# Mutational Analysis of an Antibody Fv Directed at an XRE Family Regulator

The target was an XRE family transcriptional regulator from the Terrabacteria group.

Target sequence: MKSYNEIIRELREDNDKTQKEIADYLGTTQQVYSRYEKGENEMPIRHIISLCKYYNVSSDYILGLTSKL

Starting Fv, numbered sequentially along each chain: VH: QVQLVESGGGVVQPGRSLRLSCAASGFDFSVAKAHWVRQAPGKGLEWVAVIWYVNNSPSYIESVKGRFTISRDNSKNTLYLQMNSLRVEDTAVYYCALHNSLFIPRIQNWGQGTLVTVSS VL: DVVMTQSPLSLAVTLGQPASISCRSTQSLERDDGTIRLNWFQQRPGQSPRRLIYKVSNRDSGVPDRFSGSESGTDFTLKISRVEAEDVGLYYCMQTVQTPYTFGQGTKVEIK

In silico complex, binder last:
Amino acid sequence: MKSYNEIIRELREDNDKTQKEIADYLGTTQQVYSRYEKGENEMPIRHIISLCKYYNVSSDYILGLTSKL
Amino acid sequence: QVQLVESGGGVVQPGRSLRLSCAASGFDFSVAKAHWVRQAPGKGLEWVAVIWYVNNSPSYIESVKGRFTISRDNSKNTLYLQMNSLRVEDTAVYYCALHNSLFIPRIQNWGQGTLVTVSS
Amino acid sequence: DVVMTQSPLSLAVTLGQPASISCRSTQSLERDDGTIRLNWFQQRPGQSPRRLIYKVSNRDSGVPDRFSGSESGTDFTLKISRVEAEDVGLYYCMQTVQTPYTFGQGTKVEIK
Repeated sequence: MKSYNEIIRELREDNDKTQKEIADYLGTTQQVYSRYEKGENEMPIRHIISLCKYYNVSSDYILGLTSKL
Repeated sequence: QVQLVESGGGVVQPGRSLRLSCAASGFDFSVAKAHWVRQAPGKGLEWVAVIWYVNNSPSYIESVKGRFTISRDNSKNTLYLQMNSLRVEDTAVYYCALHNSLFIPRIQNWGQGTLVTVSS
Repeated sequence: DVVMTQSPLSLAVTLGQPASISCRSTQSLERDDGTIRLNWFQQRPGQSPRRLIYKVSNRDSGVPDRFSGSESGTDFTLKISRVEAEDVGLYYCMQTVQTPYTFGQGTKVEIK
């Protein structure tokens, strides 16, 4: 089962986005965002919510609670 | 399990149109990055177009811009390629390819291909 | 556009011997996350392509460990440690760092 930091990295990679582009959307720096993807810092809930909207996916997908159709 | 089936290929004259379909089953298409890749007879692979699952404009190789349109219908798990103003150089086997990094293992699937022949 | 150049275009290998295919890009394939977006594909005779390797060196599921990938700058290498009969076919590198995505010309591998 993938962790949410792996899932947000894979969502970004699948959509050909840079870390800077996502960081800009979240209102943070590329360096701060990079640490979320590495699992070095825990992402605040507000950013998880923003990424659900950005990728148009459920929180269950981002949090790793589902990966099935 | 995961299956991709292309359809809509055929023989047409230059200037005509075809619509290719790629029906997907066995996974959640709404989080799939989708491509069309073509291979002219006896030639190498050429990437044609991509559509993402975020709200991005699709991207195309230069030679098909303005003539081809990639689209997707998530409710039908189907990818499309609308090909207008076809030229002889568009003759190829067209493959759909889907990619999703969220599954373990990663999904990278190709259909069997559908042949498009453009000739006078 | 990023141009990918493969060499050799044709390779005849003795069964059980190693094989090496090179691919060169006209520019860096690195993203701001430090990953390098170079992929390798195999197309067996009469079949659809399949991806073998992504991000230079990561094998896809079901790909034998005799396949490996490496890089040095903008030069990339696919190695088959011991060629088997089922390895006959066409091999392509492909960059996915930017659109339009581009394939190399392909390398035909055959058994001599």

All structures were predicted, and every effect described here reflects a computed assessment of the modelled interface rather than a measurement.

## 1. Heavy I104→D + light D32→N

The first design was disfavored by the calculation, leaving the starting Fv as the incumbent. Heavy I104 in CDR-H3 had rested against target K2, while light D32 in CDR-L1 had touched target T18 and Q19 and hydrogen-bonded to the backbone of Q19 and K20. The mutant could not be placed reliably. An amide accepts backbone hydrogen bonds less strongly than a carboxylate, which may have mattered, although the heavy mutation could also have been responsible.

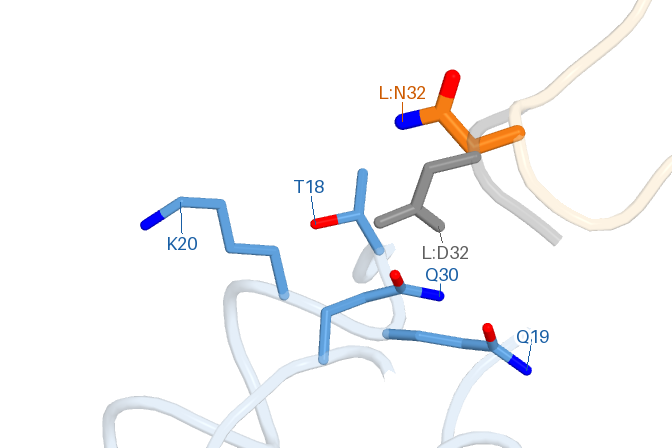
Light D32→N near target T18, Q19, K20 and Q30, with the old side chain gray, the new one orange and target residues blue. Here and below, any dashes link polar atoms that lie close in one sampled model; a bond that most other predictions lack is treated as absent in the text.

## 2. Heavy G26→S + light T35→N

The calculation neither favored nor disfavored this pair, and the incumbent stood. Heavy position 26 made no consistent contact as either residue. Light N35 turned a marginal approach to target E13 into a hydrogen bond, but heavy Y53 lost its backbone hydrogen bond to target N15, perhaps cancelling any gain.

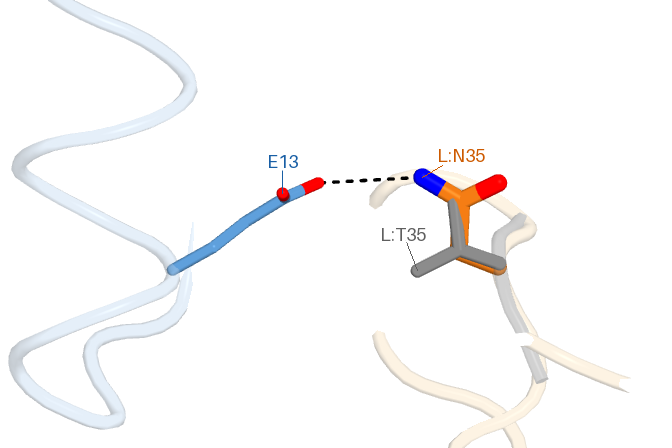
Light T35→N beside target E13.

## 3. Light D33→N + light R37→S

This design was disfavored and set aside. In the incumbent's CDR-L1, light D33 formed a salt bridge with target R12 and lay against target Q19, while light R37 bridged to target E13. Each also sat near a like charge. With both neutralized, no dependable binding arrangement emerged, suggesting that their combined attractions had outweighed the repulsions.

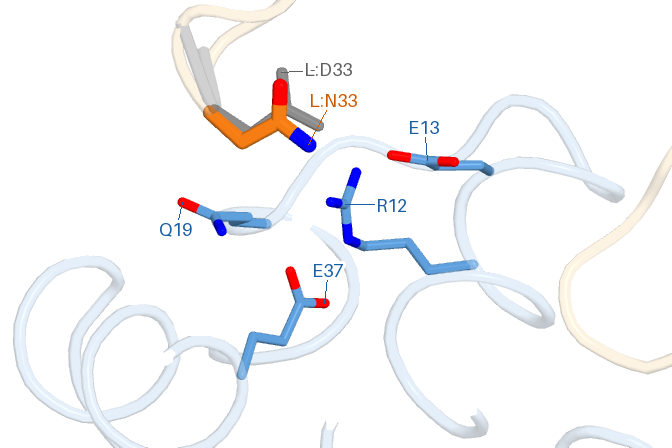
Light D33→N, laid onto the earlier design's pose, with target R12, E13, Q19 and E37.

## 4. Heavy D28→V + heavy F103→Y + heavy R106→F

These mutations left the assessment essentially unchanged and were not retained. Heavy D28 had touched target L69, heavy F103 had grazed target K2, and heavy R106 had formed salt bridges with target E10 and E13. None of the replacements engaged the target consistently. Those bridges therefore seemed dispensable, though new contacts from heavy V54 to target Y54 and light R31 to target T18 may have compensated.

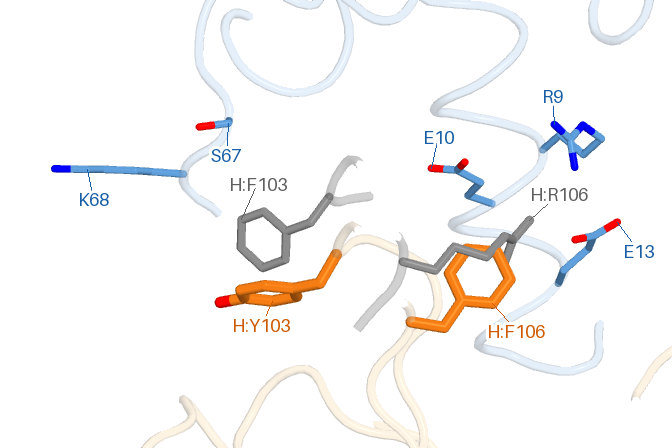
Heavy F103→Y + heavy R106→F with target R9, E10, E13, S67 and K68.

## 5. Heavy F29→L + heavy L102→I

The calculation was indifferent to this design, so the incumbent remained. Heavy position 29 stayed out of the interface. In CDR-H3, heavy I102 preserved the leucine's contact with target L11 and reached target Y61, but lacked its backbone hydrogen bond to target K2. Either aliphatic isomer apparently suited this hydrophobic patch.

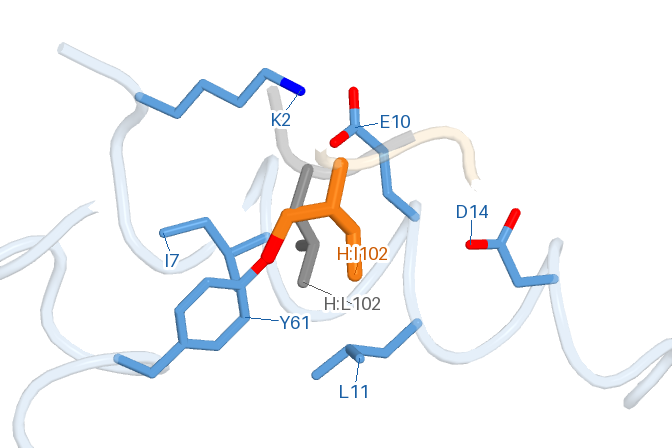
Heavy L102→I among target K2, I7, E10, L11, D14 and Y61.

## 6. Heavy Y53→D + heavy L102→Y

No clear preference separated this design from the incumbent, which was kept. Heavy Y53 in CDR-H2 had covered target L11, D14 and N15, hydrogen-bonding to the last two; aspartate only brushed N15. Heavy K33 also lost its salt bridge to target D16. Meanwhile heavy Y102 left target L11, lay against target K2, E10 and Y61, and made a backbone hydrogen bond with target D14, possibly offsetting those losses.

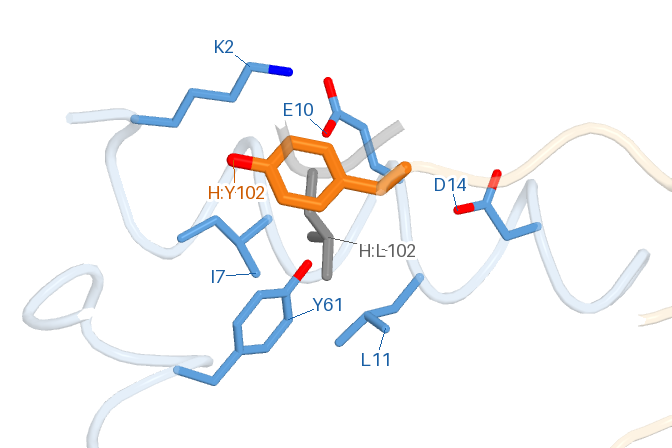
Heavy L102→Y among target K2, I7, E10, L11, D14 and Y61.

## 7. Heavy W52→R + heavy S57→D

The calculation favored this CDR-H2 pair, and it became the incumbent. Heavy R52 lay against target N15 and D16, as the tryptophan had, and added a salt bridge to D16. Heavy D57 only skimmed target K17, where serine had made no consistent contact. Arginine combines a long packing surface with a charge complementary to this acidic loop residue, making it the likelier contributor, although it was not tested alone.

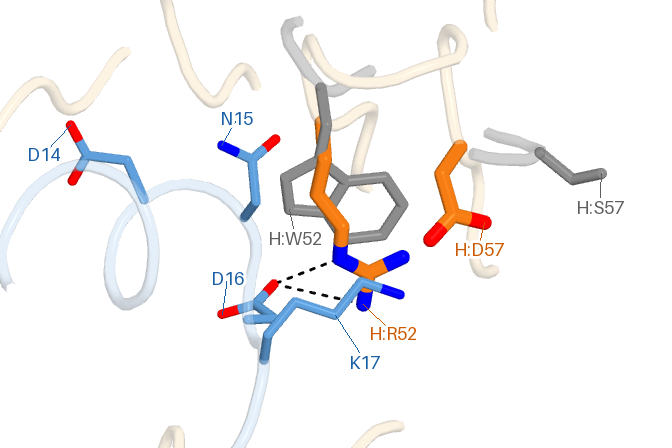
Heavy W52→R + heavy S57→D beside target D14, N15, D16 and K17.

## 8. Heavy Y53→T + heavy S101→Y + light D32→L

This combination was strongly disfavored and was discarded. Heavy T53 retained the hydrogen bonds to target N15 but surrendered the ring's packing. Heavy S101 had contacted target K2, E10 and D14, whereas tyrosine kept only a backbone hydrogen bond with D14. Light L32, whose side chain cannot hydrogen-bond, lost the aspartate's hold on target T18, Q19, K20 and Q30. The binder also shifted on the target, further obscuring each mutation's share.

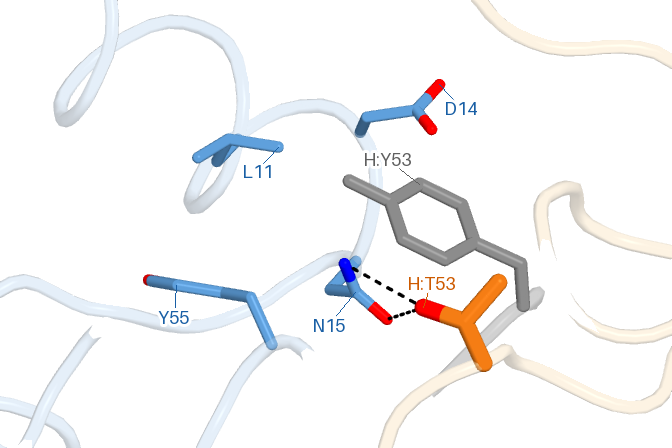
Heavy Y53→T near target L11, D14, N15 and Y55.

## 9. Heavy N55→L + heavy L102→I

Favored by the calculation, this design replaced the incumbent. Heavy N55 in CDR-H2 had not engaged the target consistently, but leucine nestled against target N15, K17, Y54 and Y55 and made a backbone hydrogen bond to N15. Heavy I102 added target I7 to the existing contacts with E10, L11 and Y61. Since heavy L102→I had appeared in the neutral design 5, hydrophobic packing by heavy L55 seemed the more probable explanation.

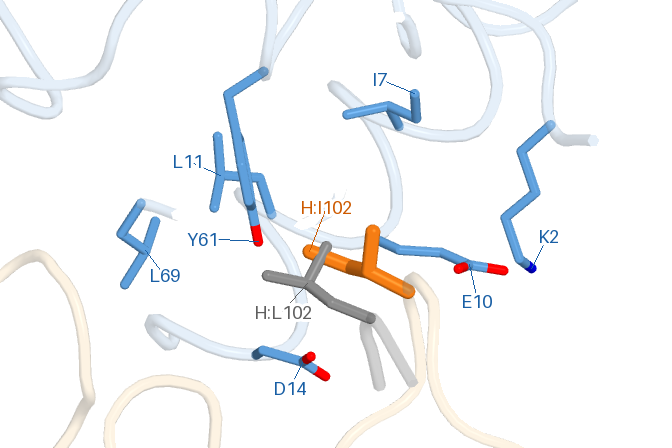
Heavy L102→I with target K2, I7, E10, L11, D14, Y61 and L69.

## 10. Heavy Y53→T + heavy I104→R + light R31→L

All three mutations were carried forward, as the calculation favored the design. Heavy T53 still touched target D14 but exchanged the tyrosine's hydrogen bond there for bonds to target N15. Heavy position 104, previously disengaged, now placed a positive charge near target K2, and light L31 lost the arginine's hydrogen bond to the backbone of target K17. These contacts did not readily explain the gain. Threonine was evidently acceptable here, hinting that the other mutations had burdened design 8.

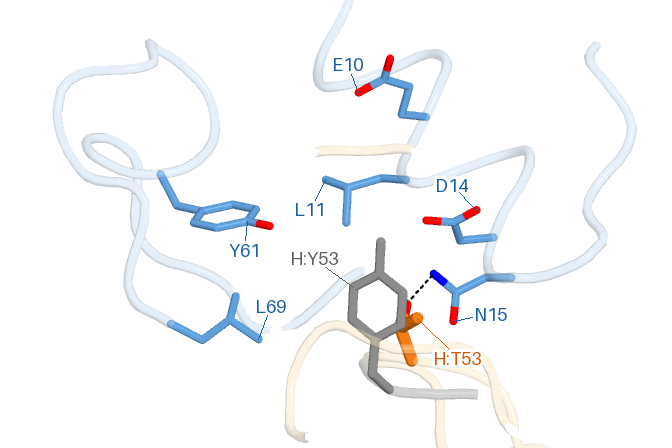
Heavy Y53→T with target E10, L11, D14, N15, Y61 and L69.

## 11. Heavy F103→L + light V97→I + light Q98→K

The calculation favored this design, making it the incumbent. Heavy F103 had leaned on target S67, while leucine merely grazed target K2 and E10. Neither CDR-L3 position engaged the target before or after mutation, and light D32 lost its packing against target Q30. The contacts offered no explanation for the improvement.

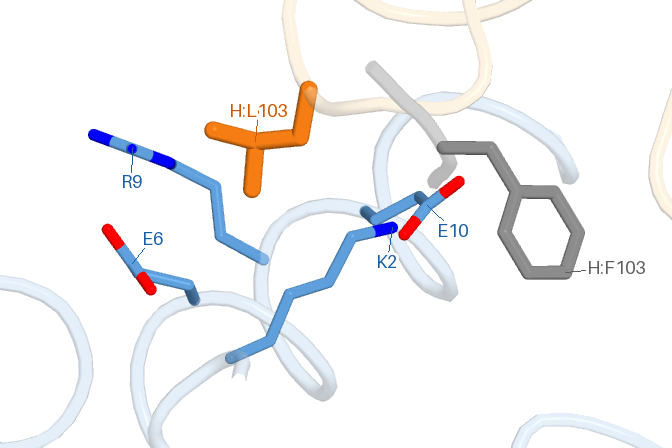
Heavy F103→L, with the old binder laid onto the new pose, near target K2, E6, R9 and E10.

## 12. Heavy N100→E + light R37→I

The incumbent was retained, because this pair was heavily disfavored. Heavy N100 had lightly touched target D14, and glutamate made no lasting contact. Light I37 lost the salt bridge to target E13, as did the unmutated light K55, while light D33 no longer packed against target R12. Adding an acid and removing a base plausibly mismatched the acidic face formed by target E10, E13 and D14.

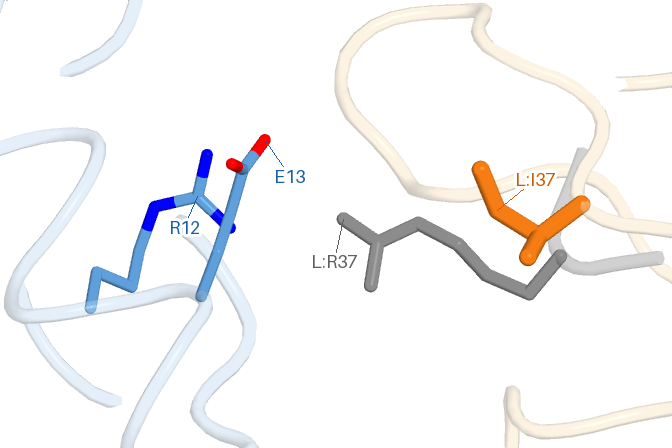
Light R37→I beside target R12 and E13.

## 13. Heavy L103→Y + light D33→E

This design was sharply disfavored by the calculation and went no further. Heavy position 103 remained marginal, with tyrosine just reaching target K2. Light E33 abandoned target R12 and Q19 for a salt bridge with target K38. Light D32 paired with target R12 instead, losing its contact with target T18 and its bonds to the Q19 and K20 backbone. One extra methylene thus appeared to put CDR-L1 out of register despite conserving charge.

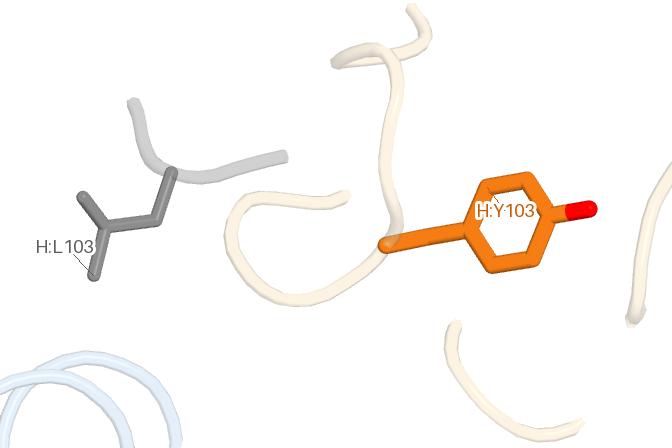
Heavy L103→Y, with the old binder laid onto the new pose and no target residue close enough to draw.

## 14. Heavy A32→V + heavy H99→N + heavy N100→I + heavy I107→S

A new incumbent resulted, since the calculation favored this set. None of the new side chains consistently touched the target, and of the old ones only heavy N100 had grazed target D14. Elsewhere, heavy L103 settled against target E13 and heavy R104 against target E10, while light R37 and K55 lost their salt bridges to target E13. The benefit may have been indirect, through reshaping of CDR-H3.

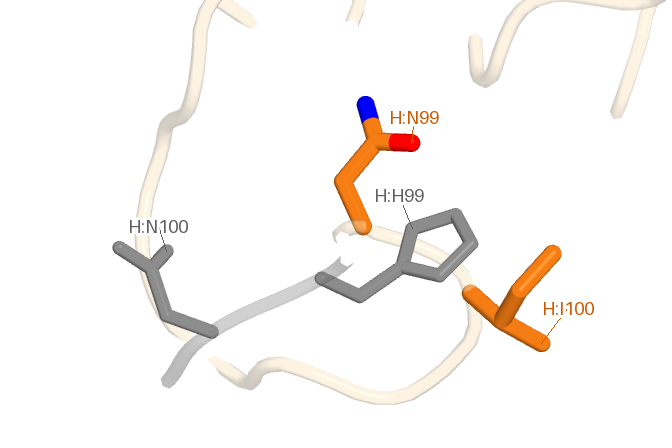
Heavy N100→I + heavy H99→N, with the old binder laid onto the new pose and no target residue close enough to draw.

## 15. Heavy R52→Q + light Y101→F

The calculation rated this design about level with the incumbent, which stayed. Heavy Q52 kept the contact with target N15 and replaced the salt bridge to target D16 with a hydrogen bond. Light F101 in CDR-L3, lacking the hydroxyl, lost its hydrogen bond to target D16 and hardly touched it. At this stage a neutral donor apparently sufficed at heavy position 52, perhaps because heavy K33 still supplied a nearby positive charge.

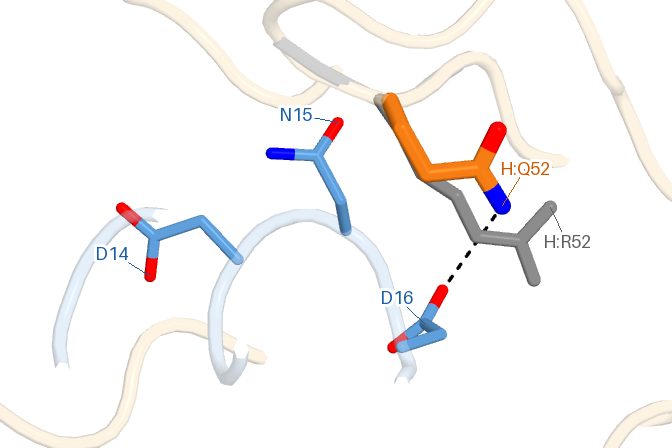
Heavy R52→Q beside target D14, N15 and D16.

## 16. Heavy T53→Q + light D33→E

These mutations were disfavored and were not adopted. Heavy Q53 lay against target D14 without the threonine's hydrogen bonds to target N15, and heavy V54 lost its backbone bond to that residue too. Light E33 disengaged from target R12 and Q19. As in design 13, light D32 turned to target R12, here releasing the backbone bonds with target K20 and Q30. The recurrence implicated glutamate, although it was never introduced alone.

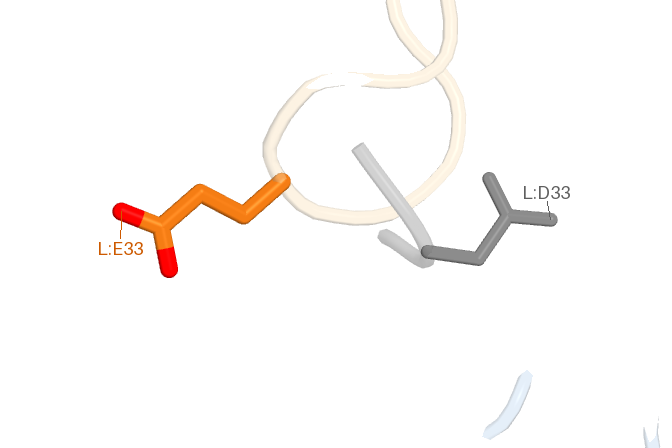
Light D33→E, with the old binder laid onto the new pose and no target residue close enough to draw.

## Final design and requirements of the target

Design 14 was the best overall, accumulating the mutations of designs 7, 9, 10, 11 and 14. The calculation strongly favored it over the starting Fv and modelled its interface with confidence.

Final sequence: VH: QVQLVESGGGVVQPGRSLRLSCAASGFDFSVVKAHWVRQAPGKGLEWVAVIRTVLNDPSYIESVKGRFTISRDNSKNTLYLQMNSLRVEDTAVYYCALNISILRPRSQNWGQGTLVTVSS VL: DVVMTQSPLSLAVTLGQPASISCRSTQSLELDDGTIRLNWFQQRPGQSPRRLIYKVSNRDSGVPDRFSGSESGTDFTLKISRVEAEDVGLYYCMQTIKTPYTFGQGTKVEIK

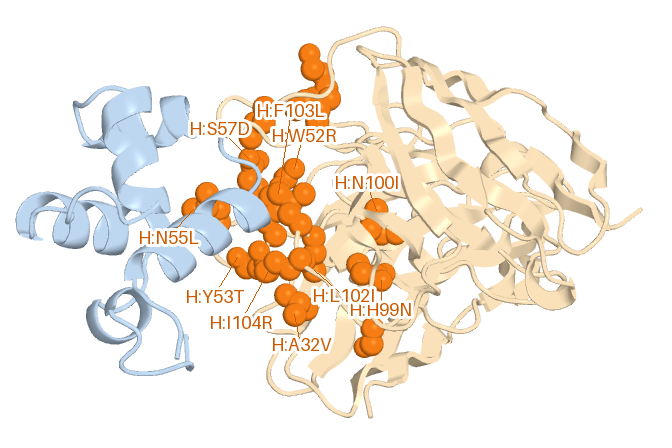
The whole final complex, with the target pale blue, the binder pale orange and side chains differing from the start as orange spheres.

The predictions favored a binder that enclosed target N15 and D16 with both polar and hydrophobic groups. Heavy K33 and R52 formed salt bridges with target D16, and light Y101 hydrogen-bonded to it, although neutral replacements at the latter two positions were tolerated. A small polar residue at heavy 53, together with backbone bonds from heavy 54 and 55, held target N15. Aliphatic side chains suited the adjoining surface, with heavy V54 against target L11, Y55, V57 and L69, and heavy L55 against target K17, Y54 and Y55.

The acidic helix face appeared to call for a positive partner, finally supplied by heavy R104 bridging to target E10, E13 and D14. In CDR-L1, the predictions favored aspartate at both light 32, for the backbone of target Q19 and K20, and light 33, for target R12. Every design altering either aspartate or light R37 was disfavored, as was each that introduced an acid into CDR-H3. Although these mutations always came with others, the computed trends argued against lengthening or neutralizing the two aspartates, removing that arginine, or adding negative charge opposite the acidic helix.